Design review of an antibody Fv against a Rhodobacterales head-tail adaptor

The target was a head-tail adaptor from Rhodobacterales, possibly a single domain of it: MKSPLLNRLLTLEAPTRAEDGAGGATLGWTPLGAHWAELRSTSAREGVAGGVEASAVTHRATLRWAPFDAPSRPTAQQRFREGRRVFDILGVTEADPRNAHLHVWLREGAPL

The starting Fv, numbered sequentially along each chain: VH: EVQLQQSGTVLARPGASVKMSCEASGYTFTYYDMHWLKKRPGQGLEWIGTIDLYDGDTSYNQRFKGKAKLTAVTSTSTAYMELSSLTNEDSAVYYCTRHSDAGFIGEGLAYWGQGTTLTVSS VL: DIQMTQTTSSLSASLGDRVTISCRASQDIDKFLTWYQQKPDGTVKLLIYYASSLASGVPSRFSGSGSGTDYSLTISNLEQEDVANYFCQQERSITLTFGGGTKLEIK

The two are predicted to dock like this:
Amino acid sequence: MKSPLLNRLLTLEAPTRAEDGAGGATLGWTPLGAHWAELRSTSAREGVAGGVEASAVTHRATLRWAPFDAPSRPTAQQRFREGRRVFDILGVTEADPRNAHLHVWLREGAPL
Amino acid sequence: EVQLQQSGTVLARPGASVKMSCEASGYTFTYYDMHWLKKRPGQGLEWIGTIDLYDGDTSYNQRFKGKAKLTAVTSTSTAYMELSSLTNEDSAVYYCTRHSDAGFIGEGLAYWGQGTTLTVSS
Amino acid sequence: DIQMTQTTSSLSASLGDRVTISCRASQDIDKFLTWYQQKPDGTVKLLIYYASSLASGVPSRFSGSGSGTDYSLTISNLEQEDVANYFCQQERSITLTFGGGTKLEIK
Repeated sequence: MKSPLLNRLLTLEAPTRAEDGAGGATLGWTPLGAHWAELRSTSAREGVAGGVEASAVTHRATLRWAPFDAPSRPTAQQRFREGRRVFDILGVTEADPRNAHLHVWLREGAPL
Repeated sequence: EVQLQQSGTVLARPGASVKMSCEASGYTFTYYDMHWLKKRPGQGLEWIGTIDLYDGDTSYNQRFKGKAKLTAVTSTSTAYMELSSLTNEDSAVYYCTRHSDAGFIGEGLAYWGQGTTLTVSS
Repeated sequence: DIQMTQTTSSLSASLGDRVTISCRASQDIDKFLTWYQQKPDGTVKLLIYYASSLASGVPSRFSGSGSGTDYSLTISNLEQEDVANYFCQQERSITLTFGGGTKLEIK
């Protein structure tokens, strides 16, 4: 059993909607706060030379466990950002009860 | 209500060791790390180290490696710091602190113990 | 380590005044900057987090601003209870570091 190396600073963002005055809305993102995390690539397809689809880039973030009702606990409706890199949250799972961590499964989108 | 209650004033001689405590209440002890800080008169605070209260993993400021040892007993919700090989430079007020409830980096250290004063004199 | 500098170590002002306390980081800390108040009895209170967000229960006469390396705490309409040491802290790195503090006195 090894402790994760929490050396990446990821910003959690929530989606926001703004009315455009024509009955529609625009999707924006509001930063909620940051986490120290370990970030690992999870797609074997990323290792295939020349054949990696950009839309298939996936990752696993590992971060400190947060209570289910805590504002810092990520949800699948949210995203992570690291600088200009954007990571859509696909799901959140408990990592290992003995380590008190969460795994957050991510798909990397187009940079900002 | 979150409270961090620290042990009382310590008078010690050079070369000795001291172990001070920080008893937590009002929250689930293992959900949050505990930080230890040093404050000398006329100087800014220094971070000593942090203990992960779920698994006991520790990280130390390089300046305090070998000087400080952080431990905890979860059954009593109490964190401990031991300082060894005491010198006059160890005379200070020591704080235990916990991060804010939300758990985001950047929200700061919301909860502080009252401080333990250590005086090292011959 | 990220060094935090408060060049003003003490400040004297009158009741009702507005004062500004500065804090500079040795590198960009992306607003991961927290302000604390330490009263003469040793009690420490978190005032401002994430550079400009007011902590719960803190009077609105306190405000924070800044970005990058330069940050400020502003106290409006000074009251006697504001006599304290004010210090900044960064969380942009795992190694926490603090400013040296600015002691506020009221004439």

All structures and outcomes here are computed predictions, with no experimental check.

The first variant combined heavy Y31E, heavy F104R and light F32T, and its predicted interaction with the target suffered badly. In the starting design, which remained the reference, heavy Phe104 lay among the target's Leu12, Leu32 to His35, Pro71 and Ser72. Heavy Tyr31 rested on target Trp65 and Pro67, and light Phe32 on target Leu9 and Ala34. The variant could not be placed reliably, plausibly because charged or small polar groups had replaced aromatic rings on largely nonpolar surfaces.

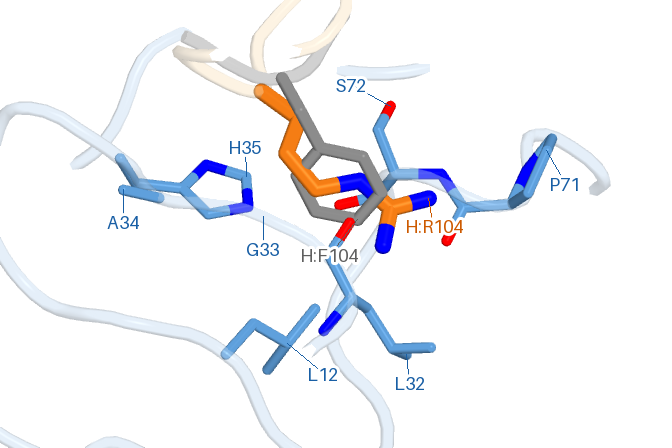
Heavy F104R beside target Leu12, Leu32 to His35, Pro71 and Ser72, with the old side chain gray, the new one orange and target residues blue. Each close-up shows one of several predicted models, with close polar atoms joined by dashes; the text counts only contacts that most of the models share.

The variant with heavy G103Y and I105P was predicted to bind far worse. Heavy Ile105 had fitted against target Leu9, Ala34, His35 and Trp36 and made a main-chain hydrogen bond with Ala34, while heavy Gly103 only grazed target His35 and Ser72. No dependable pose emerged. Proline lacks an amide hydrogen and restricts the backbone, so it may have broken the pairing with Ala34, although the added tyrosine could also have contributed.

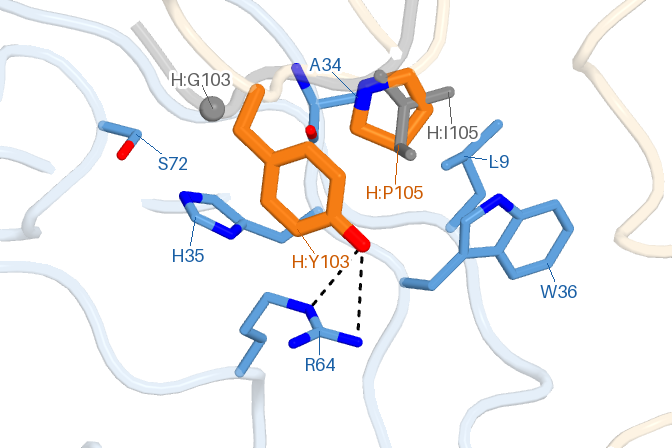
Heavy I105P and G103Y near target Leu9, Ala34 to Trp36, Arg64 and Ser72.

Heavy A102P with E107Q was a keeper, with better predicted binding, and became the reference. Heavy Pro102 retained a backbone hydrogen bond to target Ser72 but gave up alanine's main-chain pairing with that residue and its contact with Pro71. Heavy Gln107 donated a hydrogen bond to the backbone of target Leu32, which the glutamate had only brushed. Heavy Gly103 also gained a bond to target His35, which heavy Ile105 stopped touching, and light Tyr50 reached target Pro31. A stiffer CDR-H3 or the new amide donor could explain the gain.

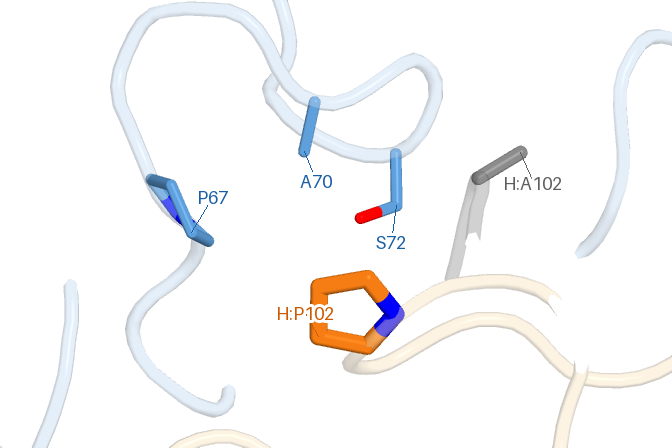
Heavy A102P near target Pro67, Ala70 and Ser72, with the old binder laid onto the new pose.

With heavy F104H and light R92M, the modelled interaction suffered severely. The reference had heavy Phe104 in its broad site around target Leu32 to His35 and light Arg92 against target Leu9, whereas the variant's placement was too uncertain to assign contacts. The smaller, more polar histidine may have suited that site poorly, but its effect could not be separated from the methionine's.

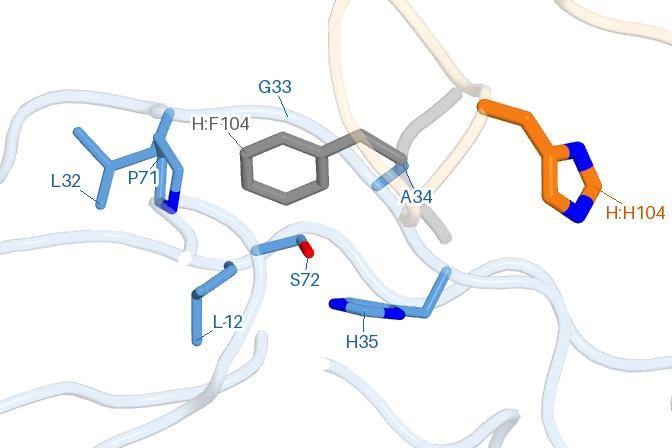
Heavy F104H laid onto the earlier design's pose, among target Leu12, Leu32 to His35, Pro71 and Ser72.

The variant carrying heavy Y54F and light I94N was expected to bind about as well as the reference and was not kept. Heavy Phe54 touched target Ala100 just as tyrosine had, suggesting that the hydroxyl mattered little. Light Asn94 preserved isoleucine's contact with target Trp36 and added a hydrogen bond to it, without net benefit.

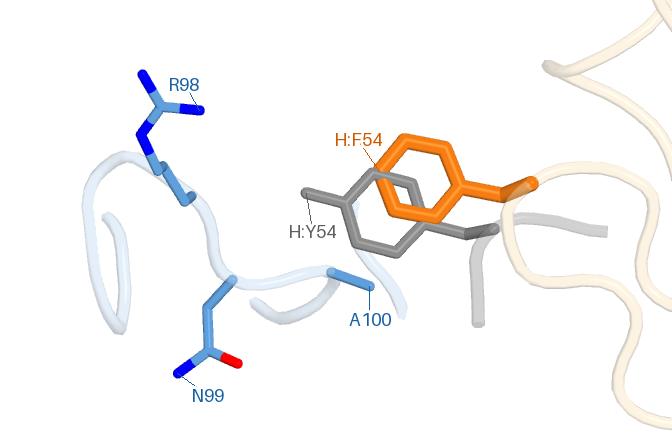
Heavy Y54F beside target Arg98, Asn99 and Ala100.

Heavy D101G with G103W brought no predicted gain or loss, so the reference stood. Heavy position 101 lost its faint contact with target Pro71. Heavy Trp103 lay against target Arg64 and Trp65, but glycine's backbone bond to target His35 disappeared. There appeared to be room for a large side chain here, with the new packing perhaps only repaying what was lost.

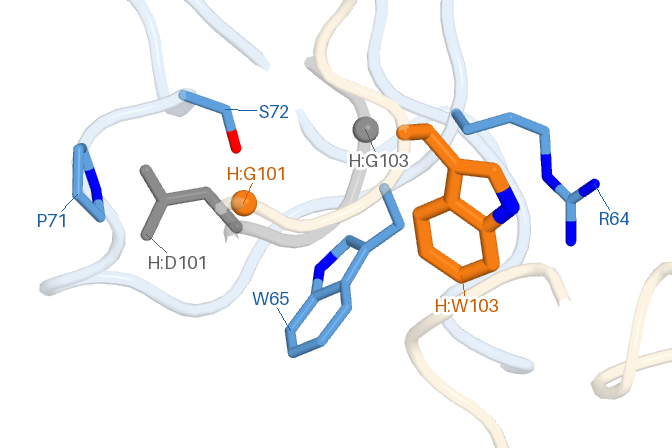
Heavy G103W and D101G near target Arg64, Trp65, Pro71 and Ser72.

The computed interaction suffered with heavy Y31V, heavy I105L and light R92H. Heavy Leu105 reproduced isoleucine's contacts, including the main-chain bond with target Ala34. Heavy Val31, however, exchanged the ring's packing against target Trp65 and Pro67 for a backbone bond to Arg64, and light His92 only skimmed target Leu9 and Trp36. The bonds from heavy Pro102 and Gln107 also vanished. Lost packing at heavy 31 and light 92 seemed a likelier cause than the leucine.

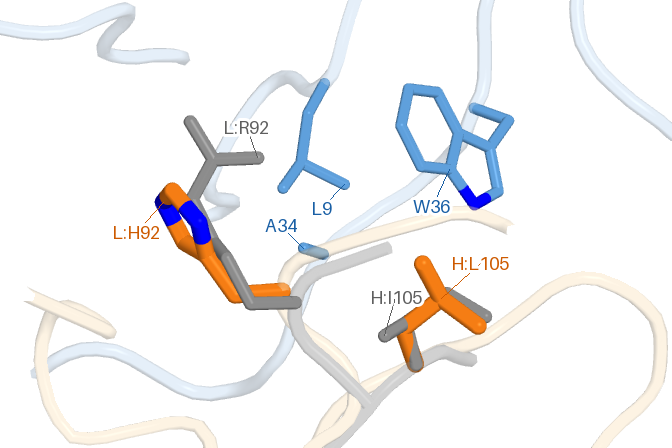
Heavy I105L and light R92H beside target Leu9, Ala34 and Trp36.

The variant with heavy G103N and light I94Q was predicted to bind better and took over as the reference. Heavy Asn103 kept the backbone bond to target His35, lay against Arg64, and hydrogen-bonded to both Arg64 and the backbone of Trp65. Light Gln94 stayed on target Trp36 and reached the backbone of Leu6, which the shorter asparagine had not done. Both amides added polar contacts without sacrificing existing ones, so either could have driven the improvement.

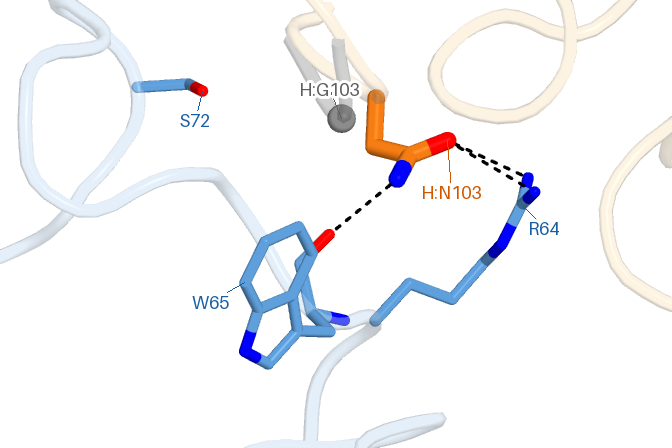
Heavy G103N beside target Arg64, Trp65 and Ser72.

Heavy D33N with F104H was dropped, as predicted binding was far worse. The salt bridge from heavy Asp33 to target Arg64 became a neutral hydrogen bond. Heavy His104 bonded to the backbone of target Leu32 but lost Leu12, Ala34 and Pro71, and heavy Pro102 lost a contact with target Pro67. Both variants containing His104 had fallen sharply, suggesting that a hydrogen bond could not replace nonpolar coverage, though the missing charge may have added to the damage.

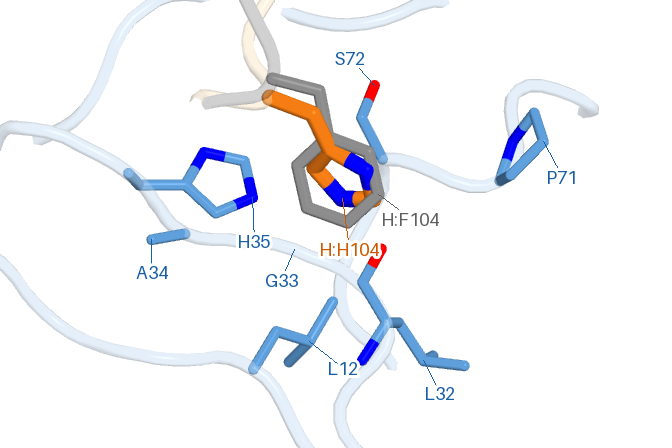
Heavy F104H among target Leu12, Leu32 to His35, Pro71 and Ser72.

With light R92I and Q94W, the predicted interaction suffered greatly. Light Ile92 made only glancing contact with target Leu9, where arginine's long side chain had rested. Light Trp94 still met target Trp36 but lost the bond to the Leu6 backbone. Heavy Asp101 gained packing and a hydrogen bond at target Ser72, which did not compensate. Hydrophobic bulk in CDR-L3 seemed a poor substitute for reach and hydrogen bonding.

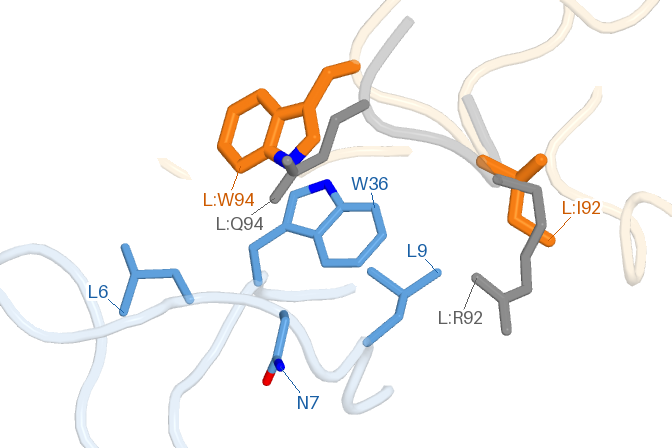
Light Q94W and R92I near target Leu6, Asn7, Leu9 and Trp36.

The variant with heavy D52R and N103F was modelled as binding worse. Heavy Arg52 replaced a salt bridge to target Arg64 with contact between like charges. Heavy Phe103 spread over target Trp65, Ala66, Pro67 and Ala70 but made none of asparagine's hydrogen bonds, and heavy Tyr31, Tyr54 and Pro102 each lost packing. Both mutations removed polar partners of Arg64, a plausible reason for the decline.

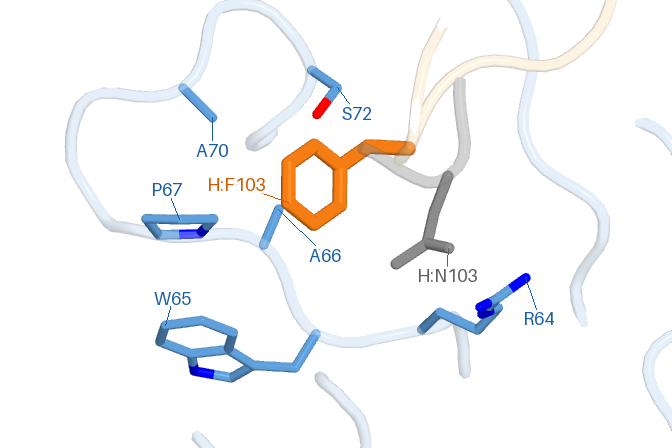
Heavy N103F beside target Arg64 to Pro67, Ala70 and Ser72.

Heavy D52N, Y54H and D101Y made a keeper, expected to bind better, and this became the reference. Heavy Asn52 held target Arg64 by a hydrogen bond in place of the salt bridge. Heavy His54 stayed on target Ala100 but lost a bond that tyrosine had been making to the Arg98 backbone. Heavy Tyr101 touched target Pro71, as aspartate had by then. These contacts did not explain the gain, although an aromatic ring may suit a proline surface better than a carboxylate does.

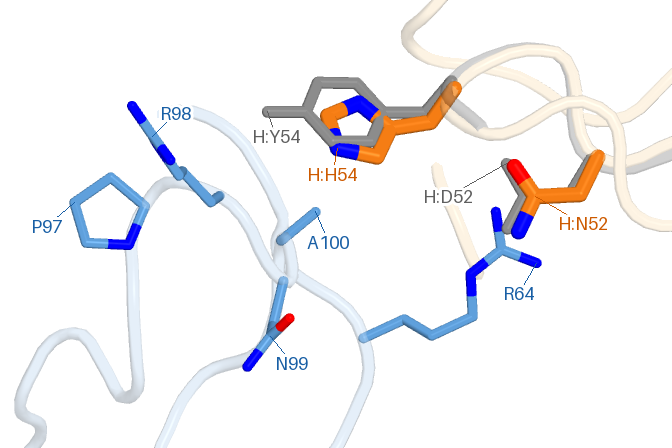
Heavy Y54H and D52N near target Arg64 and Pro97 to Ala100.

The predicted interaction suffered with heavy F104W and light R92T. Heavy Trp104 kept most of phenylalanine's neighbors but lost target Leu12. Light Thr92 still touched target Leu9, while light Phe32 no longer did, and a new salt bridge from light Asp30 to target Arg81 failed to make up the difference. The larger ring may have sat less well, or the shorter side chain may have unsettled the light chain's packing.

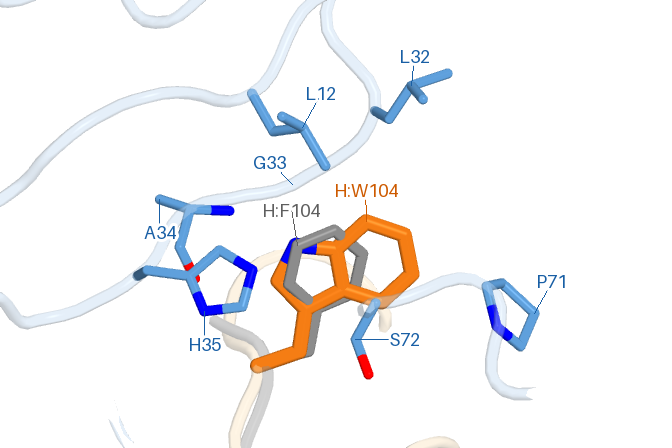
Heavy F104W among target Leu12, Leu32 to His35, Pro71 and Ser72.

The variant with heavy D33F, heavy Y101H and light Y50R was predicted to bind worse. Heavy His101 and light Arg50 maintained the contacts with target Pro71 and Pro31, respectively. Heavy Phe33 merely leaned on target Arg64, and heavy Asn52 and Asn103 lost their bonds to it, although heavy Asp57 formed a replacement salt bridge. Heavy His54 also left target Ala100. Disruption around Arg64 was the most apparent explanation.

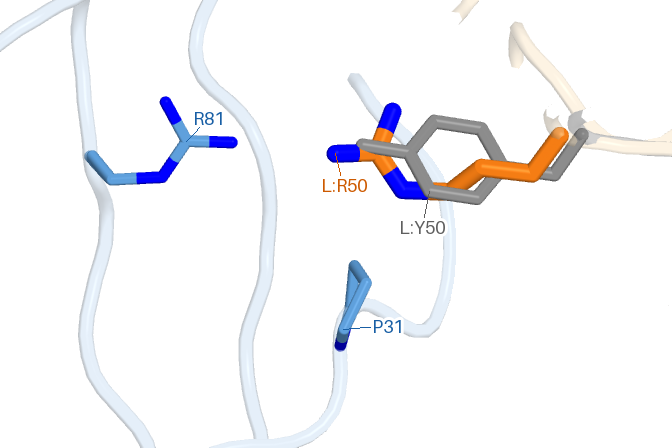
Light Y50R with target Pro31 and Arg81.

Heavy Y101W, heavy F104W and light R92L were dropped together for weaker predicted binding. Heavy Trp101 extended from target Pro71 to Pro67 and Ala70, and heavy Trp104 retained all of phenylalanine's neighbors, so losing Leu12 could not account for both Trp104 results. Light Leu92 scarcely reached target Leu9. Heavy Asn52 and Asn103 lost their bonds to target Arg64, and heavy Pro102 its bond to Ser72, suggesting that the extra bulk disturbed the surrounding polar contacts.

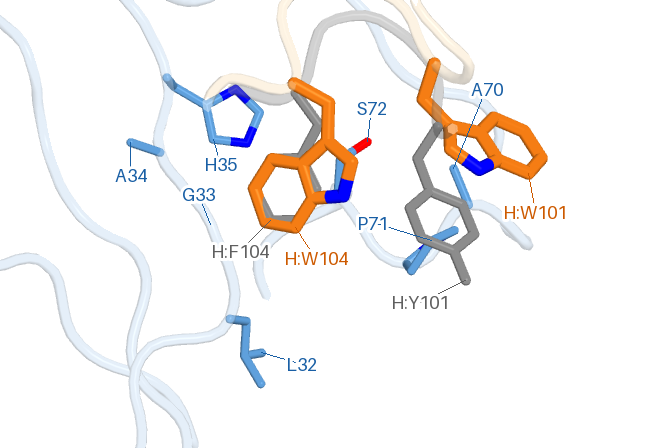
Heavy F104W and Y101W near target Leu32 to His35 and Ala70 to Ser72.

With heavy H99E and L109F, the computed interaction was essentially unaffected, and the reference was retained. Neither position contacted the target consistently before or after. Even so, target Arg64 traded its bonds with heavy Asp33, Asn52 and Asn103 for a salt bridge with heavy Asp55 and contact with Asp57, while heavy His54 reached target Trp65. Arg64 therefore seemed able to accept more than one arrangement of partners.

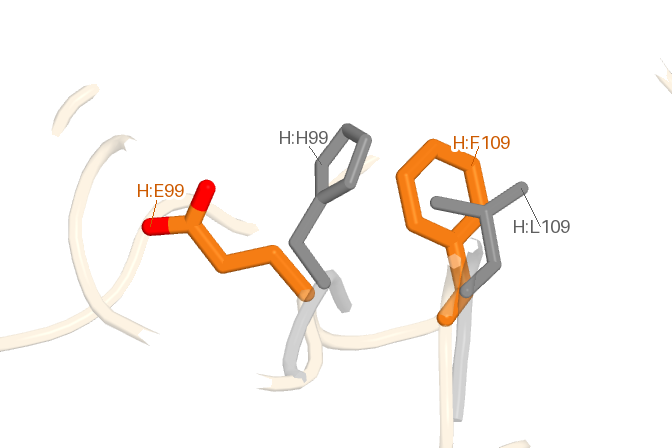
Heavy H99E and L109F, with no target residue close enough to be drawn.

The best design carried heavy D52N, Y54H, D101Y, A102P, G103N and E107Q, plus light I94Q. It had a confidently modelled interface and was predicted to bind far better than the start.

Its sequence was: VH: EVQLQQSGTVLARPGASVKMSCEASGYTFTYYDMHWLKKRPGQGLEWIGTINLHDGDTSYNQRFKGKAKLTAVTSTSTAYMELSSLTNEDSAVYYCTRHSYPNFIGQGLAYWGQGTTLTVSS VL: DIQMTQTTSSLSASLGDRVTISCRASQDIDKFLTWYQQKPDGTVKLLIYYASSLASGVPSRFSGSGSGTDYSLTISNLEQEDVANYFCQQERSQTLTFGGGTKLEIK

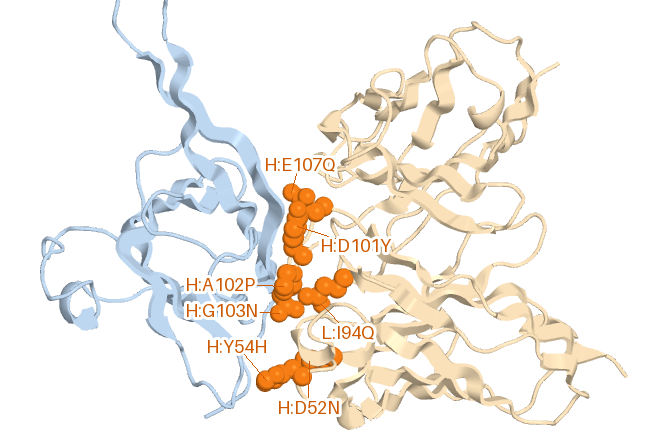
The final complex, with the target pale blue, the binder pale orange and side chains that differ from the start as orange spheres.

Overall, the predictions favored an interface centered on CDR-H3, with heavy Phe104 covering the target site between Leu12, Leu32 to His35 and Pro71. An aliphatic residue at heavy 105 met target Leu9 and Trp36 while pairing with the Ala34 backbone. Around these, the favored design had heavy Pro102 against target Pro67 and Ala70, heavy Gln107 bonding to the Leu32 backbone, heavy Tyr31 on target Trp65 and Pro67, and heavy Tyr101 on Pro71. Target Arg64 was best served by acidic and amide partners, namely heavy Asp33, Asn52 and Asn103, while heavy 54 appeared tolerant of different rings. In the light chain, the predictions favored Phe32 and Arg92 against target Leu9, and Gln94 spanning target Trp36 and the Leu6 backbone.

They disfavored replacing heavy Phe104, heavy Asp33 or light Arg92, removing the ring at heavy 31, putting proline at heavy 105, placing a positive charge beside target Arg64, and trading hydrogen-bonding amides for bulky aromatics. Because every variant combined mutations, these preferences remained inferences about the individual positions.